Side-chain substitutions in a minibinder for an ArsR family regulator

The starting design is a helical minibinder of 89 residues that has no reliably modelled position on its target, an ArsR family transcriptional regulator from Comamonadaceae. No experiments stand behind the structures or binding outcomes described here; all are predictions.

Target sequence: MTEEEIRAHDLIAYDLHDAGWADVSFRAASERLGFAVSYLHDSLGDLARMGLTLQKGAEHAEAVFMDEPGEVILLVSGAWDVLQYELRQYRDWASWGMVGVHDHEVVARGEISRTELVRNIHAILQRIHDEVGPKRYREMWVEHDFPLQDYERLSIALYKRAMT

Starting binder sequence: DEEEVEEIEELVEEVIEEIDELRGEFFNGKLSPEEQDDVIREIRKIHRDEARRLTRRATNEEDKEIVRKLFSYFRELEAELLEFRKENR

Here is the predicted structure of the unmutated complex.
């Protein structure tokens, strides 16, 4: 399977742009849902933490993606390999109190294997790390550093798993 | 005593005035690529700082709506800045 075909099947695709912008898209039934993402929130940091904690067996994780305005939250839950995910869309920044936390639409939900989601997140981080690098990432994202520590921890954990 | 409360509308007007000055400098067409990037970063930083400040102060729906209009302004401005930069490189 090509890199393009793999990204088309992944739950999450994340494309870093310039001047504090990115595009994120999510698998939803028979289509992908795309959203603009601004540097207002450390979305890649949230993804790195999600990947690392899920790899360690966390039963819940979330990642926030802010537009200007607007907010999308990916929620993931499950005790075993098969996780349930839900994508919530807010018309404004719920995390900053601009709308109520229940004032959202669920725009996607489904299942994904824990292993598959962790691989998906790691591949996003690895591509940005290898193609952009932490120094250039900070310049492009303005306010937040590349999540190097969590990325390195996740990479080590995945390497160890592959050797057992 | 001196207890003054600036209305959200006044704070927003001050932000727009500051941004309009930077906007004028940017679109004048005399900035190097590096200087263009510096202005974009400055505008983004002002936007981020004001977003945090104003959302904390906007506690009723009328004030929140004023704040939403400011961020729609920023969204449009940022698109214009990035399109201009792309066209002039």
């Amino acid at each position: 399977m090509t890199e393009e075909e793999i990204r088309a099947h992944d739950l999450i695709a994340y494309d870093l742009h310039d001047a504090g912008w990115a595009d994120v898209s999510f698998r939803a039934a028979s289509e992908r849902l795309g959203f603009a993402v601004s540097y207002l929130h450390d979305s890649l940091g949230d993804l790195a933490r999600m990947g690392l904690t899920l790899q360690k067996g966390a039963e819940h994780a979330e990642a926030v993606f802010m537009d200007e305005p607007g907010e999308v939250i990916l929620l993931v839950s499950g005790a075993w390999d098969v996780l349930q995910y839900e994508l919530r869309q807010y018309r404004d920044w719920a995390s900053w109190g601009m709308v109520g936390v229940h004032d959202h639409e669920v725009v996607a939900r489904g299942e994904i294997s824990r292993t598959e989601l962790v691989r998906n997140i790691h591949a996003i981080l690895q591509r940005i790390h290898d193609e952009v690098g932490p120094k250039r990432y900070r310049e492009m994202w303005v306010e937040h550093d590349f999540p190097l520590q969590d990325y390195e921890r996740l990479s080590i954990a995945l390497y160890k798993r592959a050797m057992t | 005593d001196e207890e003054e409360v600036e209305e959200i509308e006044e704070l927003v007007e001050e932000v727009i005035e500051e941004i309009d000055e930077l906007r004028g400098e940017f679109f004048n067409g005399k900035l190097s690529p590096e200087e263009q990037d510096d202005v974009i970063r400055e505008i983004r930083k002002i936007h981020r700082d004001e977003a945090r400040r104003l959302t904390r102060r906007a506690t009723n729906e009328e004030d929140k709506e004023i704040v939403r209009k400011l961020f729609s302004y920023f969204r449009e401005l940022e698109a214009e800045l990035l399109e201009f930069r792309k066209e002039n490189r």

Each variant is made from the best design so far, called the incumbent, and compared with it. Substitutions are always in the binder and are carried forward only when their variant becomes the incumbent.

The first variant combines Ala51Asp in helix 2 with Arg68Lys and Phe71Met in helix 3. The original residues cannot yet be assigned partners on the target. If you make these substitutions, predicted binding goes down. The variant also lacks a dependable pose, so contacts cannot explain the loss.

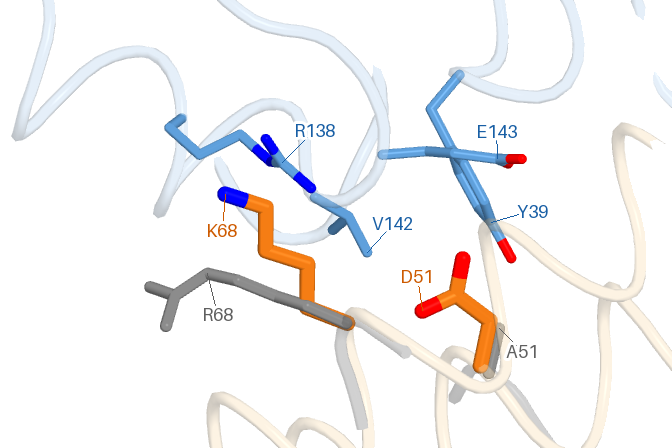
Arg68Lys and Ala51Asp near target Tyr39, Arg138, Val142 and Glu143, with the old binder laid onto the new pose, old side chains gray, new ones orange and target residues blue. In every panel, a dashed line is a polar contact in that particular model; some don't hold up in repeat predictions, and the text doesn't count them.

The next variant puts aromatic rings on helix 2 through Arg41Tyr and Ala51Trp, again at positions without established contacts. The computed verdict is that the pair destabilizes binding. Large rings can bury considerable surface, but these do not settle the binder on any site.

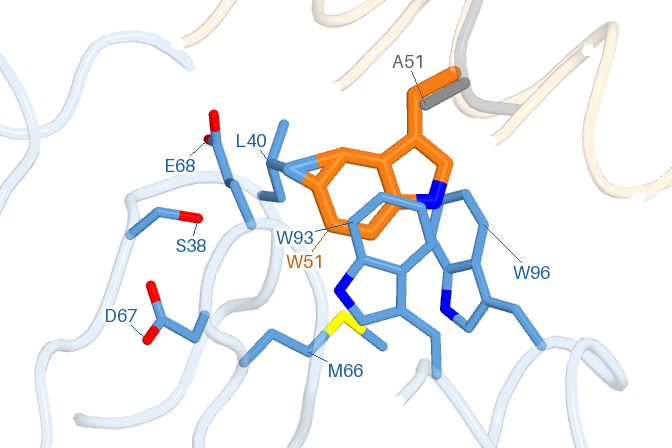
Ala51Trp with target residues including Leu40, Glu68, Trp93 and Trp96.

Arg44Trp in helix 2 and Arg85Met in helix 3 exchange positive side chains, whose partners are unknown, for hydrophobic ones. For the modelled complex, this is an affinity-reducing change. The binder's placement remains uncertain, and neither substitution can be singled out.

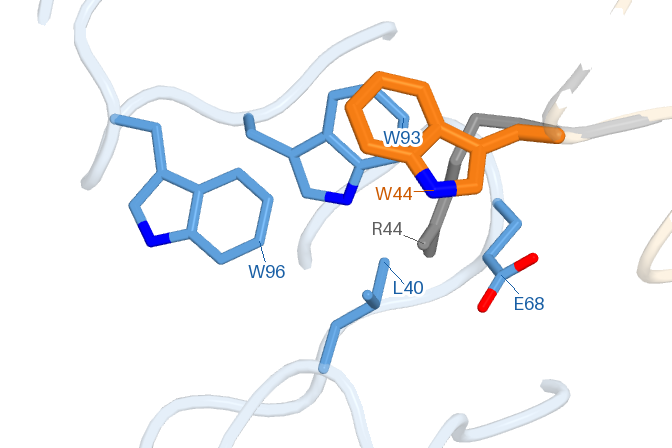
Arg44Trp near target Leu40, Glu68, Trp93 and Trp96, with the old binder laid onto the new pose.

Arg75Ser shortens a helix 3 residue that likewise has no assignable partner. Once it is introduced, the predicted interaction weakens. Arginine appears preferable to serine here, although without a trustworthy pose it is unclear whether its charge or its reach matters.

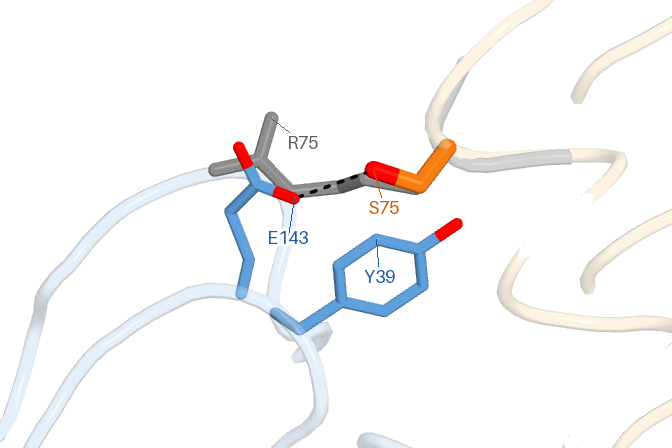
Arg75Ser near target Tyr39 and Glu143, with the old binder laid onto the new pose.

Thr55Ala removes a hydroxyl and a methyl group from a helix 2 residue whose contacts are undefined. With the incumbent as the baseline, it raises predicted affinity, and the variant takes over. The binder now adopts a definite pose, with Ala55 against target Trp96 and Met98. A small nonpolar side chain probably fits this hydrophobic patch better than branched, polar threonine, and alanine also favors a helix.

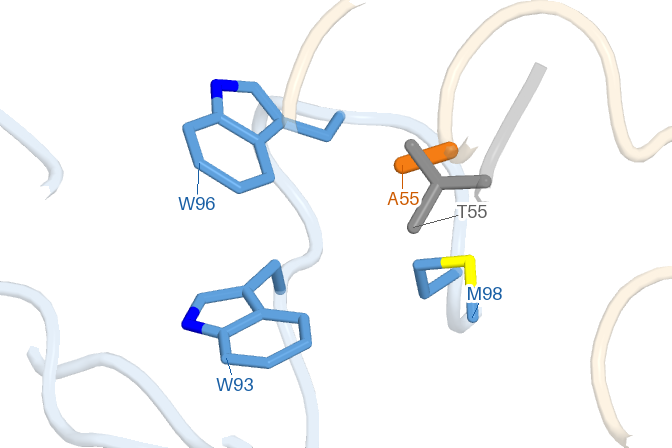
Thr55Ala beside target Trp93, Trp96 and Met98.

Ala55Leu enlarges the residue resting on target Trp96 and Met98, while Arg56Phe replaces a neighbor that grazes target Ser95 and Trp96. The predicted direction for binding is steeply downward, and the defined pose is lost. Leucine may be too bulky to allow the close approach that alanine permits, though the phenylalanine could also be responsible.

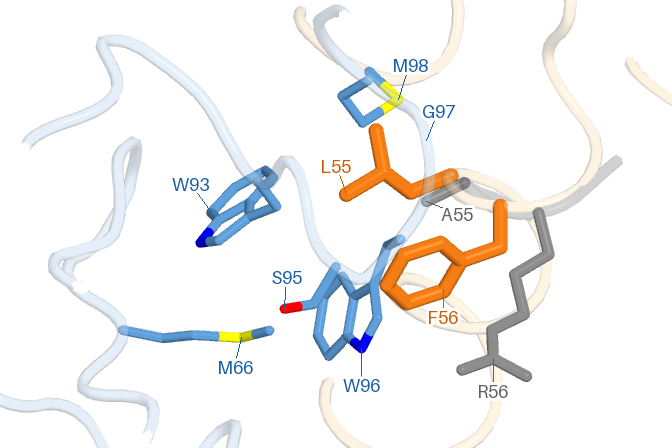
Ala55Leu and Arg56Phe near target Ser95, Trp96 and Met98, with the variant laid onto the earlier pose.

Arg41Val and Val67Met alter separate parts of the interface. Binder Arg41 lightly brushes target Glu139, Val142 and Glu143, while Val67 in helix 3 lies against target Met98. If you make both substitutions, expected binding goes down, and no reliable pose remains. Removing a positive charge near glutamates may cost attraction, or the longer methionine may crowd target Met98.

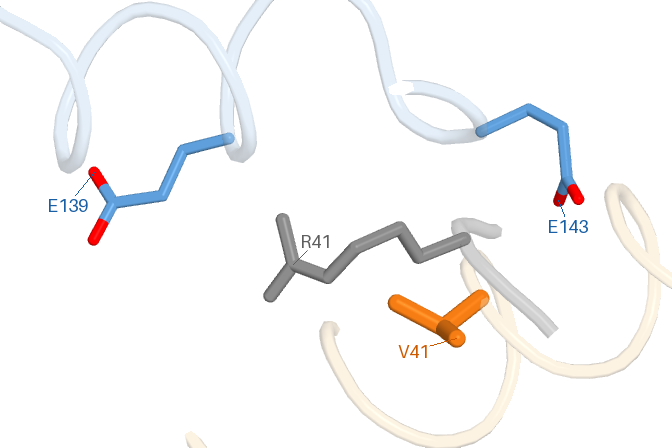
Arg41Val beside target Glu139 and Glu143.

The next variant pairs Arg44Lys with Glu78Leu. Binder Arg44 hydrogen-bonds to the backbone of target Ala19 and lies against Ala19, Tyr39 and Val142. Binder Glu78, in helix 3, sits near the similarly charged target Glu68. In the complex, this is predicted to be an affinity-reducing change, and the placement becomes uncertain. Lysine keeps arginine's charge but lacks its flat guanidinium group, a loss that may outweigh any relief of repulsion at position 78.

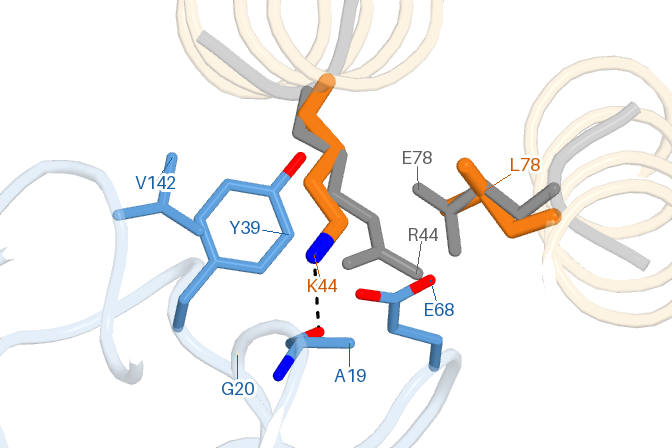
Arg44Lys and Glu78Leu with target Ala19, Tyr39, Glu68 and Val142.

Arg44Ile and Arg48Val put short, branched side chains into helix 2. Arg44 has the contacts just described, while Arg48 rests on target Tyr39, Leu40 and His144 and hydrogen-bonds to His144 and the Val142 backbone. Once both are introduced, the modelled interaction weakens and the binder loses its clear position. Neither new side chain can form hydrogen bonds, and both favor helices less than arginine does; either effect could contribute.

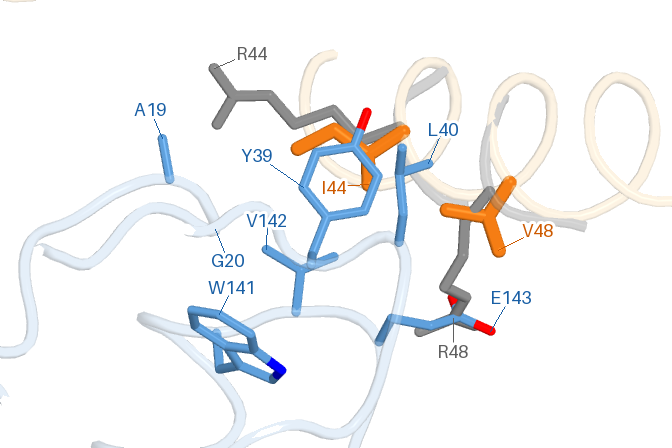
Arg44Ile and Arg48Val with target Ala19, Tyr39, Leu40 and Val142.

Lys64Ile, Arg68Tyr and Phe71Met resurface one side of helix 3. Binder Lys64 and Arg68 both touch target Met98 and hydrogen-bond to the backbones of Gly97 and Met98, respectively. Arg68 also forms a salt bridge with target Asp92, and binder Phe71 meets target Trp93. Predicted binding moves sharply downward, leaving no dependable pose. The variant probably gives up polar anchoring and aromatic packing together, but their shares cannot be separated.

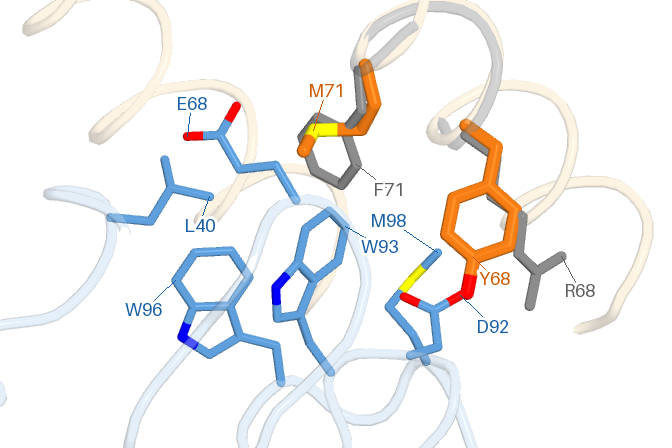
Arg68Tyr and Phe71Met near target Asp92, Trp93 and Met98, with the variant laid onto the earlier pose.

Glu78Arg reverses the charge of the binder residue lying near target Glu68. Against the incumbent, it greatly lowers predicted affinity, and the binder can no longer be placed with confidence. The contacts do not explain this, since simple electrostatics would favor the swap. Nearby like charges are therefore no guarantee that reversing one will help.

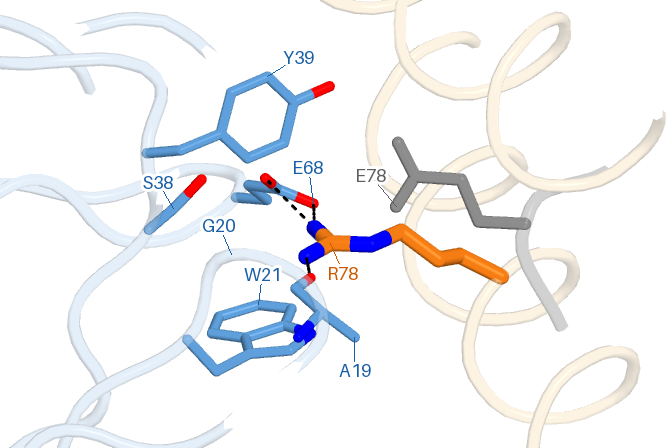
Glu78Arg with target residues including Trp21, Tyr39 and Glu68.

His47Leu, Arg56Met and Lys64Glu come together. Binder His47, in helix 2, hydrogen-bonds to target Tyr39 and touches Leu40. Arg56 skims target Ser95 and Trp96, and Lys64 engages target Gly97 and Met98. The computed direction for binding is strongly downward, with no settled pose. Leucine cannot reproduce histidine's hydrogen bond, and glutamate cannot donate one as lysine does, so lost polar contacts are a plausible cause.

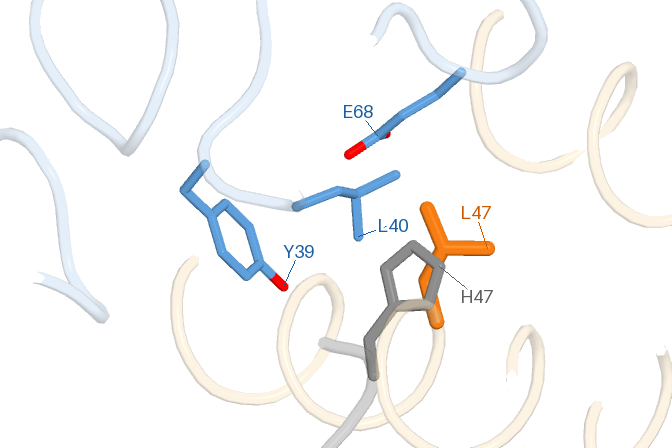
His47Leu beside target Tyr39, Leu40 and Glu68.

Lys45Val changes a helix 2 residue that leans on target Glu143, and Lys69Glu changes a helix 3 residue with no persistent target contact. If you make this pair, predicted binding goes up, and both join Ala55 in the incumbent. Val45 only grazes target Val142 and Glu143, while Glu69 still has no regular partner. These contacts say little about the gain, which might instead reflect altered charge interactions within the binder.

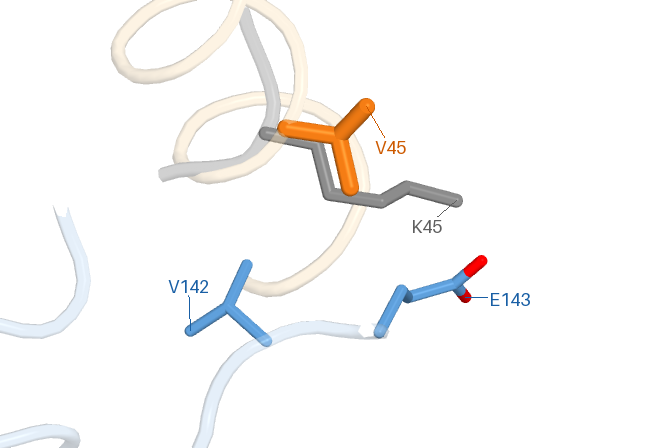
Lys45Val beside target Val142 and Glu143.

Asp49Lys and Arg52Lys both fall in helix 2, where Asp49 makes no lasting target contact and Arg52 lies against target Trp96. For the modelled complex, this is an affinity-enhancing change, and both are kept. Lys49 gains no steady partner, Lys52 preserves the Trp96 contact, and binder Arg48 regains a hydrogen bond to target His144 seen in an earlier design. The added positive charge may suit this acidic target, although neither substitution is tested alone.

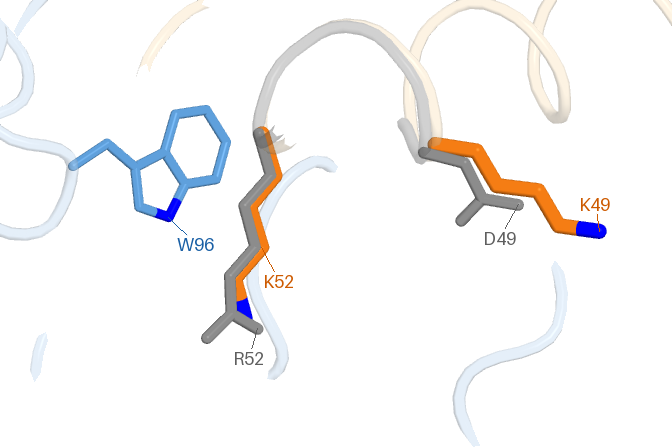
Asp49Lys and Arg52Lys with target Trp96.

Ala51Lys and Lys52Ala exchange the side chains of adjacent binder residues, both of which rest on target Trp96. With the incumbent as the baseline, the exchange greatly lowers expected affinity, and the pose becomes unreliable. Composition is unchanged, so position matters. Lysine at 51 may force bulk and charge into a tight hydrophobic space, while alanine at 52 may be too short to cover the tryptophan ring.

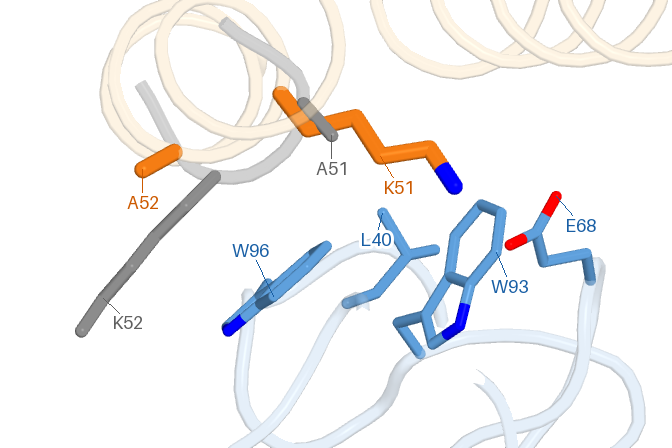
Ala51Lys and Lys52Ala near target Leu40, Trp93 and Trp96, with the variant laid onto the earlier pose.

Another variant combines His47Lys, Arg48Leu and Glu83Ser. Binder His47 hydrogen-bonds to target Tyr39, Arg48 hydrogen-bonds to target Val142 and His144, and both touch target Leu40. Glu83, in helix 3, has no consistent partner. Once these substitutions are introduced, the predicted interaction strengthens, and the variant becomes the incumbent.

Lys47 now lies against target Tyr39 and Leu40 and forms a salt bridge with Glu68, while Leu48 nestles among target Tyr39, Leu40, Val142 and Glu143. Elsewhere, binder Phe71 reaches target Leu40, and binder Arg41 gains a hydrogen bond to the target's Val142 backbone, though it also approaches the positive Arg138. The salt bridge and new packing plausibly repay the lost hydrogen bonds. The earlier leucine at 47 could form no such bridge, and valine at 48 had less reach, but none of these substitutions was tested alone.

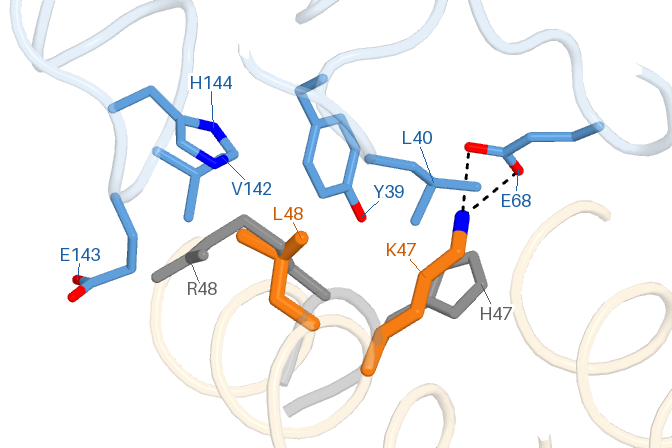
His47Lys and Arg48Leu with target Tyr39, Leu40, Glu68, Val142, Glu143 and His144.

This incumbent is the best design overall and is predicted to bind far better than the start, with a confidently modelled interface. It carries Lys45Val, His47Lys, Arg48Leu, Asp49Lys, Arg52Lys, Thr55Ala, Lys69Glu and Glu83Ser.

Final binder sequence: DEEEVEEIEELVEEVIEEIDELRGEFFNGKLSPEEQDDVIREIRVIKLKEAKRLARRATNEEDKEIVRELFSYFRELEAELLSFRKENR

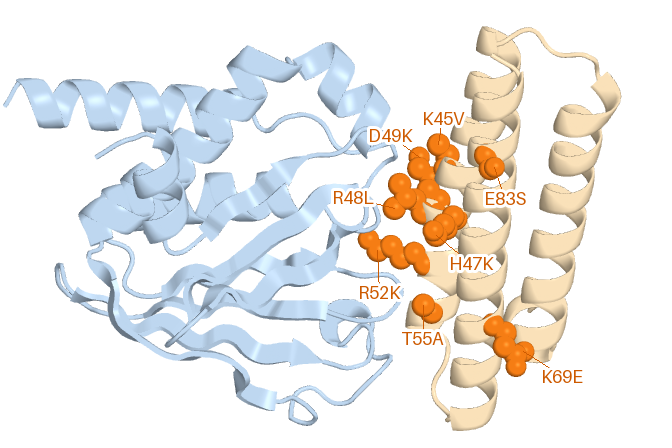
The whole final complex, with the target pale blue, the binder pale orange and side chains that differ from the start shown as orange spheres.

The predictions favor a binder whose helices 2 and 3 cover two neighboring regions of this target. At the hydrophobic patch of target Trp93, Trp96 and Met98, the clearest preference is for alanine at binder position 55, the only gain traced to a single substitution. Around it, the favored design keeps a small Ala51, long side chains at 52 and 56 against target Trp96, and nonpolar Val67 and Phe71. Binder Lys64 and Arg68 hydrogen-bond to the target backbone, and Arg68 pairs with target Asp92.

Around target Tyr39, Leu40 and Val142, the predictions favor nonpolar Leu48 and Val45 bordered by charged side chains. Binder Lys47 pairs with target Glu68, Arg41 pairs with target Glu143, and Arg44 reaches the target's Ala19 backbone. Binder Arg75 rests on target Trp21 and bonds to the Glu68 backbone, while binder Glu78 hydrogen-bonds to target Tyr39, contacts that may explain in hindsight why replacing either fared poorly.

The predictions argue directly against serine at 75 and arginine at 78. More tentatively, because the substitutions came in groups, they disfavor bulk or charge at 51, a large residue at 55, and replacing the long hydrogen-bond donors at 41, 44, 64 and 68.